# Side-chain changes in a minibinder for an E. coli MurR/RpiR regulator

The target was a MurR/RpiR family transcriptional regulator from Escherichia coli, possibly a single domain of the full protein. Its site was an extended surface formed by several helices and their connecting loops.

Target sequence: MTVKSLIQSNYPTLHQAEKKVADYILSHAHEVVNYSVTELSEKSHASEATIVRTCKKLGYQGYYHLKIALAKEVINPDNSYPDNTDFTDITSLATFLLKKQAEDLIQSTQFFNAEVLESIL

Starting design, a 91-residue minibinder: GDDDDDDDDDDDDDDEEEEAEAQAAVLEIYMQQMLKQRLRMLRRLRRLLRRARKNGDPDKVKKLRLVIRSFIANTKIQIAFFKVALRALAQ

A model of the two together, with the target as the first chain:
């Protein structure tokens, strides 16, 4: 069962504050995978207790279990490397690879948010 | 919901450890997917290199060797990034 399908099937049973959490997760899934429960509380305008209760109603033990399940669903980088195995111009190949590698590095900054940086610094 | 009111002091420490463990798991998922894509691309680059050697195209061979070296070096930098973040989350 995906997080999306569990939200859809349980949606009618959710209280209004819990629906707010569920809606936020659906619309911001790629960001939510990097949120603490406190950050999700701030962003969704719901209490941490409401978030945990929502996750439990969806069948998870808590927010962290939902977060990991969500990550497995949404962290599936589109394969943007071309299927073409024979580039006619090696300069174009090199440029494409460097650009893609720069994009990967930029995307990885999502794992160096304020909490991670504070723990390193 | 189960609020677990009996663990105020433990809740703070346990919540932070669980958050860090969850974030480490998320980072590992991302790292595994990125490395999988990079390995596939490296195999394709190696096939291109083998084809260039077979065709007797030494200029293309030289260029592809440099592209492959750069690709591997960049991948190692990305891995180092992830390892630093993983160690911070495991502390």
């Amino acid at each position: 069962m995906t997080v999306k399908s569990l939200i859809q099937s349980n949606y009618p049973t959710l209280h209004q504050a819990e629906k707010k959490v569920a809606d936020y997760i659906l619309s911001h899934a790629h960001e939510v995978v990097n949120y603490s429960v406190t950050e999700l509380s701030e962003k969704s305008h719901a209490s941490e207790a409401t978030i945990v209760r929502t996750c439990k109603k969806l069948g998870y033990q808590g927010y962290y279990h939902l977060k990991i399940a969500l990550a497995k669903e949404v962290i599936n980088p589109d394969n943007s490397y071309p299927d073409n195995t024979d580039f006619t111009d090696i300069t174009s190949l090199a440029t494409f690879l460097l650009k893609k590698q720069a994009e990967d590095l930029i995307q990885s900054t999502q794992f160096f948010n304020a909490e991670v940086l504070e723990s390193i610094l | 919901g189960d609020d677990d009111d009996d663990d105020d002091d433990d809740d703070d420490d346990d919540d932070e450890e669980e958050e860090a463990e969850a974030q480490a798991a998320v980072l590992e998922i991302y790292m595994q997917q990125m490395l999988k894509q990079r390995l596939r691309m490296l195999r394709r680059l190696r096939r291109l290199l083998r084809r260039a050697r077979k065709n007797g195209d030494p200029d293309k061979v030289k260029k592809l060797r440099l592209v492959i070296r750069s690709f591997i070096a960049n991948t190692k930098i990305q891995i180092a990034f992830f390892k630093v973040a993983l160690r911070a989350l495991a502390q």

The binder's first helix ran from target Y64 and I68, past F111, to the stretch between P77 and F87. Its second helix lay along target I90, Q101, L105 and F112. All structures and binding outcomes here were computed by a prediction model, and none was measured in an assay. Each mutant was made from the running best and compared with it, and every change refers to a binder residue.

## Charged positions at either end of the first helix

R51E ranked about the same as the starting design and was not kept. Binder R51 had formed a salt bridge with target D86, whereas the glutamate found no steady partner. The bridge therefore appeared to add little to predicted binding.

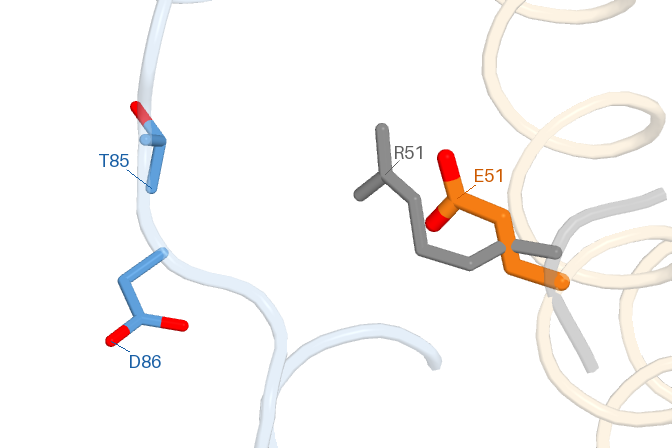
R51E near target T85 and D86, with the old side chain in gray, the new one in orange and target residues in blue. The close-ups each come from a single predicted structure, whose polar contacts are dashed; the text follows the consensus of the predictions, so the two can differ.

D15K also left the ranking essentially unchanged. The aspartate had only grazed target Y64, while the lysine formed a salt bridge with target E48. Elsewhere, binder E19 paired with target K67, and binder Y30 hydrogen-bonded to target Q107. These additions brought no clear benefit, and the starting design remained the running best.

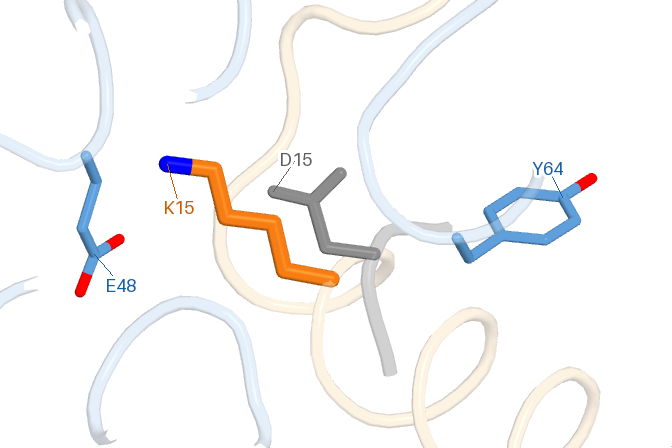
D15K beside target E48 and Y64.

## The first helix along target Y64, K67 and A71

G1A/A22P/L48Q/K60Q ranked far worse, and the model could not place it confidently on the target. Binder A22 had rested against target Y64 and I68, L48 against target F87, and K60 against target I90; G1 had no steady contact. Proline lacks the backbone NH needed for helical hydrogen bonding, making A22P a plausible cause. L48Q also put a polar group at a hydrophobic contact, however, and the effects could not be separated.

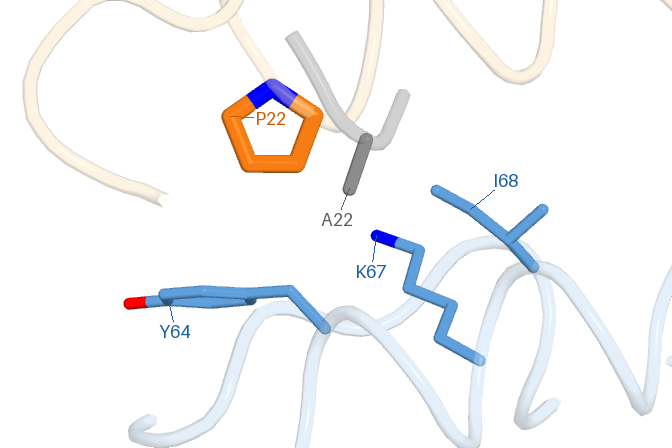
A22P, laid onto the earlier design's pose, with target Y64, K67 and I68.

E19A/Q23R/V26L fell far below the running best. Alanine at 19 gave up the contacts with target S36 and Y64. Binder Q23 had hydrogen-bonded to target N34 and K67, but the arginine merely brushed target F111. Binder V26 had fitted against target K67, A71 and F111, of which leucine retained only A71. Binder E18 also lost target Y64, suggesting that this whole segment was less well seated.

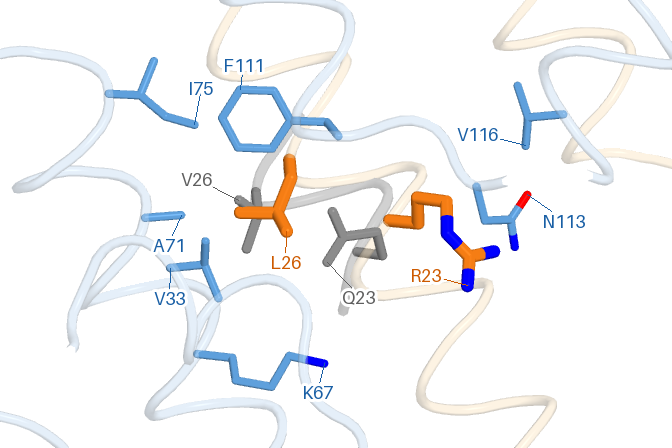
V26L and Q23R among target V33, K67, A71, I75 and F111.

E19D/V26T/R38H/L48A likewise ranked far worse. The shorter acid at 19 kept target S36 and hydrogen-bonded to the backbone of target V37, but left Y64. Threonine at 26 lost target K67 and brought a hydroxyl to the nonpolar contact with A71 and F111. Histidine at 38 traded a salt bridge with target D104 for contacts with Y81 and Q101, while alanine at 48 still touched target F87. Binder Q23 lost its hydrogen bonds, and binder D12 came close to the like-charged target E48. Any of these could have contributed.

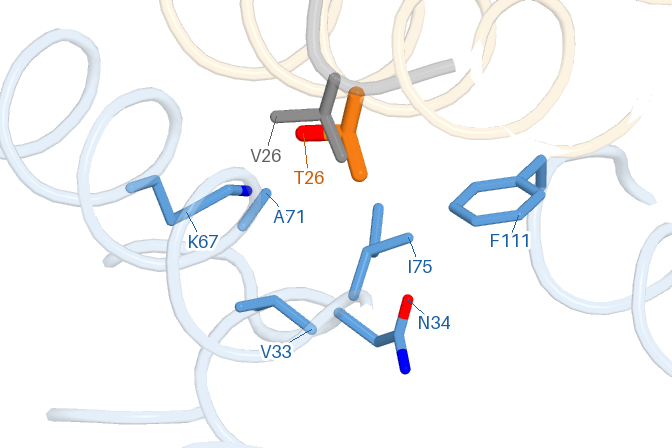
V26T with target V33, N34, K67, A71, I75 and F111.

## The middle of the interface, around target P77 and Y81

Q33A made no appreciable difference to the ranking and was not carried forward. Alanine touched target P77 just as glutamine had, so the glutamine's amide seemed dispensable.

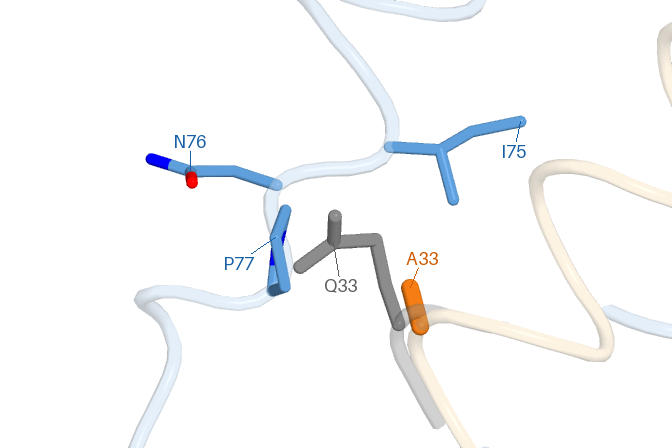
Q33A next to target I75, N76 and P77.

A22M/R44M/F71E ranked far worse and yielded no reliable pose. Methionine needed more room than alanine against target Y64 and I68. At 44, it could not reproduce the arginine's hydrogen bonds to the backbone of target P82 and D83. F71E placed a charge where an aromatic ring had lain against target Y81, L97 and Q101. Each was a plausible liability, but none was tested alone.

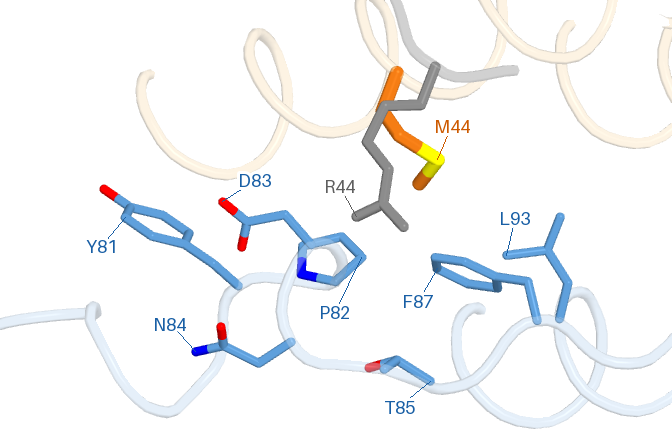
R44M beside target Y81, P82, D83 and F87.

For V26W/Q37L/K63F, the ranking was again far worse, with no confident placement. Tryptophan may have been too large for the space that valine occupied between target K67, A71 and F111. Leucine at 37 could not supply the glutamine's hydrogen bond to the backbone of target P77, and phenylalanine replaced a flexible lysine against target I90. Smaller disturbances at 26 had also accompanied large drops, which suggested a fit specific to valine without proving it.

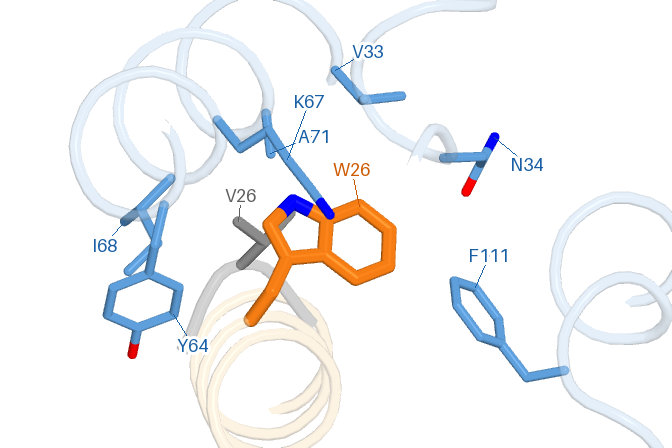
V26W among target Y64, K67, I68, A71 and F111.

## The second helix and neighboring loop contacts

N74L ranked level with the running best and was not retained at this step. Leucine lay against target Q101, as asparagine had. Binder R38 and the backbone of binder F71 gained contacts with that glutamine, while binder F81 lost target L105. The position seemed to tolerate either a polar or a nonpolar side chain.

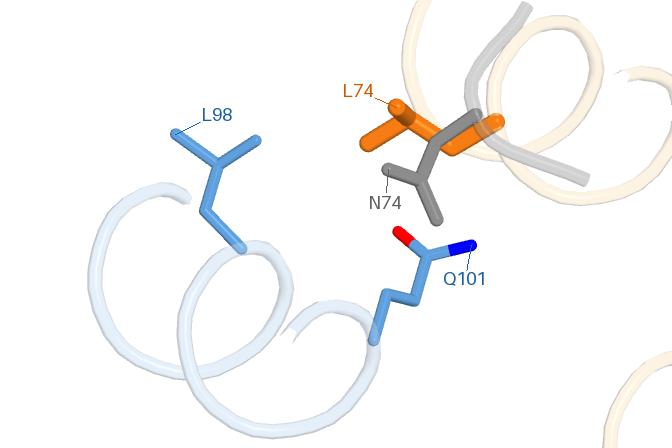
N74L with target L98 and Q101.

E19D/Q78F/V84I ranked worse. Aspartate at 19 again left target Y64, this time forming a salt bridge with target K67. Phenylalanine at 78 touched target D104 and L105 but could not make the glutamine's hydrogen bond to S108. Isoleucine at 84 made fuller contact with target I120 than valine had, although binder F81 lost target F112. The added hydrophobic bulk apparently did not offset the losses.

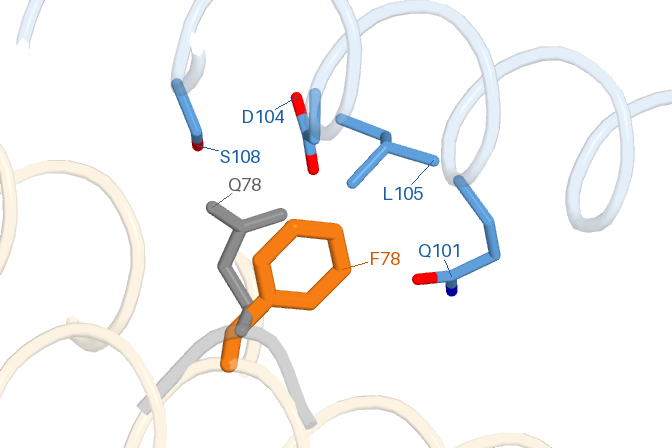
Q78F against target Q101, D104, L105 and S108.

D11E/D15K/R44Q/Q78F also ranked worse. Position 11 had no steady contact before or after, and K15 paired with target E48, as it had in the neutral single mutant. Glutamine at 44 scarcely reached target P82, giving up the arginine's hydrogen bonds to the loop backbone. F78 lay against target D104, L105 and S108, again without the hydrogen bond. The changes at 44 and 78 were thus the likelier causes.

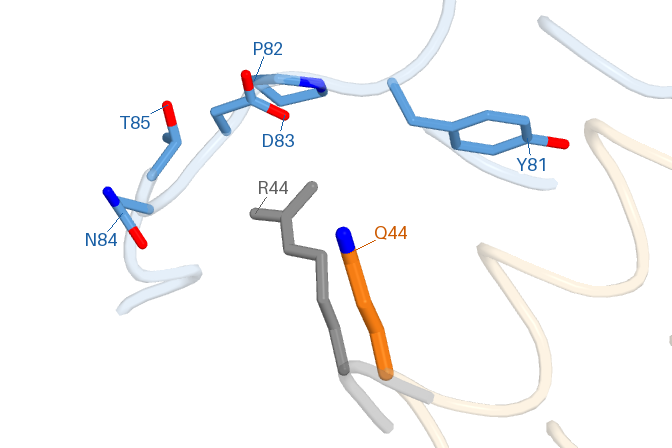
R44Q near target Y81, P82, D83, N84 and T85.

L27K/L45R/V67I ranked far worse, and the binder shifted on the target. Lysine at 27 still touched target F111. Binder L45 had nestled against target L93 and L97, whereas the arginine hydrogen-bonded to the backbone of target Y81 and P82. Isoleucine at 67 met target L93, where valine had only skimmed I90, A94 and L97. Further along, binder Q23 lost its hydrogen bonds and binder V26 lost target F111. A charge turning away from the hydrophobic patch could have driven the shift, though L45R was not isolated.

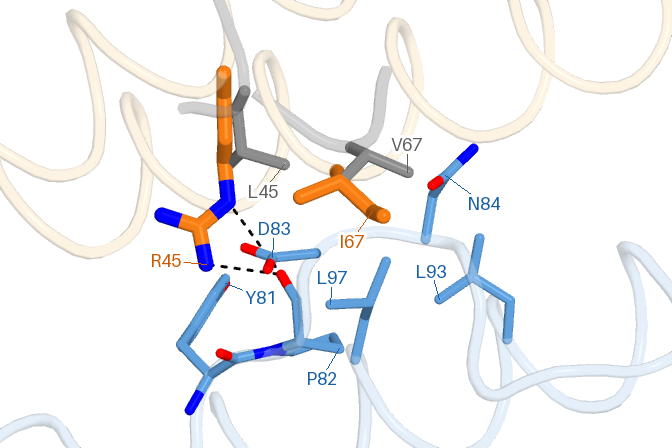
V67I and L45R with target Y81, P82, L93 and L97, the old binder laid onto the new pose.

## The surface between target I75 and D104

Y30W/Q33R/K60R/N74L ranked better and became the running best. Tryptophan at 30 kept the tyrosine's contacts with target I75 and F111, and its larger ring extended to D104, Q107 and S108. Arginine at 33 stayed against target P77 while hydrogen-bonding to the backbone of K72 and I75. Arginine at 60 similarly kept target I90 and reached the backbone of F87 and T88. The guanidinium group is well suited to donating hydrogen bonds to exposed backbone carbonyls. L74 remained against target Q101 and had been neutral alone, so the gain probably lay among the other changes or in their combination.

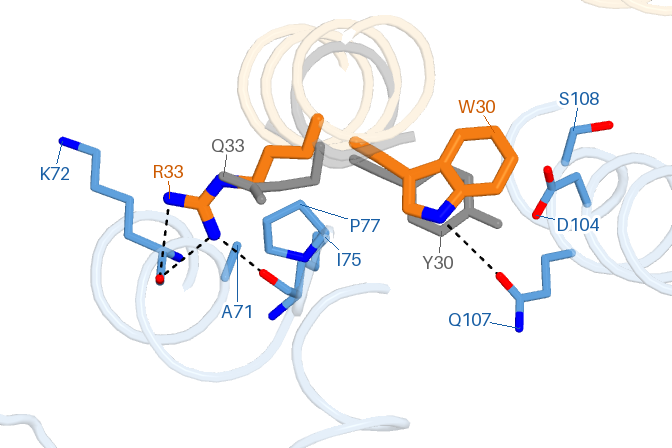
Y30W and Q33R with target K72, I75, P77, D104, Q107 and S108.

A25E/Q37A/R38K ranked better still and was carried forward. Glutamate at 25 touched target I68, as alanine had. Alanine at 37 gave up the hydrogen bond to the backbone of target P77 and sat against D78 and Y81. Lysine at 38 preserved the salt bridge with target D104 and exchanged contact with Q101 for a hydrogen bond and packing with Y81. Binder W30 lost target D104. No change could be credited individually, but the hydrogen bond from 37 was evidently not essential.

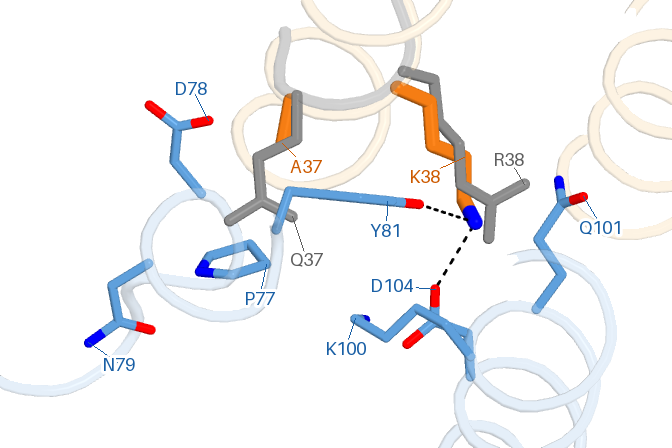
Q37A and R38K near target P77, D78, Y81, Q101 and D104.

M34H ranked better and took over as the running best. Methionine had touched target P77 and D104, while histidine touched only P77. Binder W30 regained target D104 and binder A37 gained target P77, but binder K38 lost its hydrogen bond to target Y81 and binder L45 lost target L93. The improvement belonged to this single change, although the contacts did not clearly explain it.

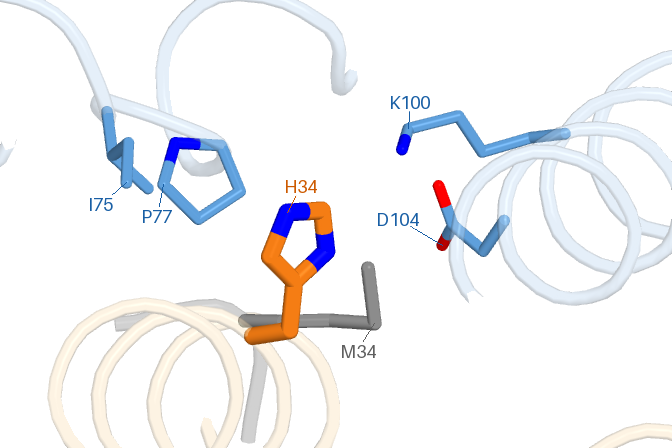
M34H with target I75, P77, K100 and D104.

## The N-terminal edge

D15K, made in this new background, ranked about the same and was not kept. In place of the aspartate's glancing contact with target Y64, lysine formed a salt bridge with target E48 and a hydrogen bond to T38. As before, extra polar contacts at this edge did not improve predicted binding.

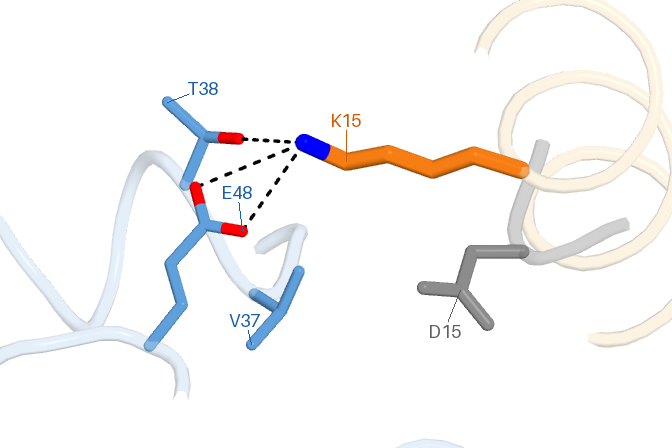
D15K beside target V37, T38 and E48.

## The final interface

The best design overall carried A25E/Y30W/Q33R/M34H/Q37A/R38K/K60R/N74L. It ranked far better than the start, and its interface was predicted with confidence.

Final sequence: GDDDDDDDDDDDDDDEEEEAEAQAEVLEIWMQRHLKAKLRMLRRLRRLLRRARKNGDPDRVKKLRLVIRSFIALTKIQIAFFKVALRALAQ

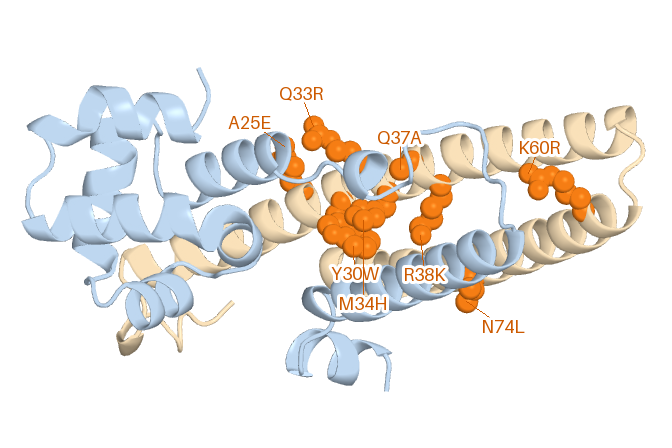
The final complex, with the target in pale blue, the binder in pale orange and side chains that differ from the start as orange spheres.

## What the target wants from a binder

The predictions favored a nonpolar face running along both binder helices. Small A22 and compact V26 fitted the target surface formed by Y64, K67, I68, A71 and F111, with a large aromatic, W30, spanning target I75 to S108. Binder M41, L45, L48 and F71 covered the patch of target Y81, F87 and L97, and binder F81 met target L105 and F112.

Among polar contacts, the predictions favored arginines at binder 33, 44 and 60 reaching the target backbone, and a positive charge at 38 facing target D104. They also favored glutamate at 19 against target Y64, glutamines at 23 and 78 bonded to target K67 and S108, histidine at 34 beside target P77, and alanine at 37. Charges at binder 15 and 51 mattered little.

The predictions argued against proline or bulk at binder 22, replacing V26, charges at 45 or 71, and giving up the hydrogen bonds of Q23, R44 or Q78. These cautions, like most of the preferences, came from mutants with several changes, so they apply more firmly to the combinations than to any single residue.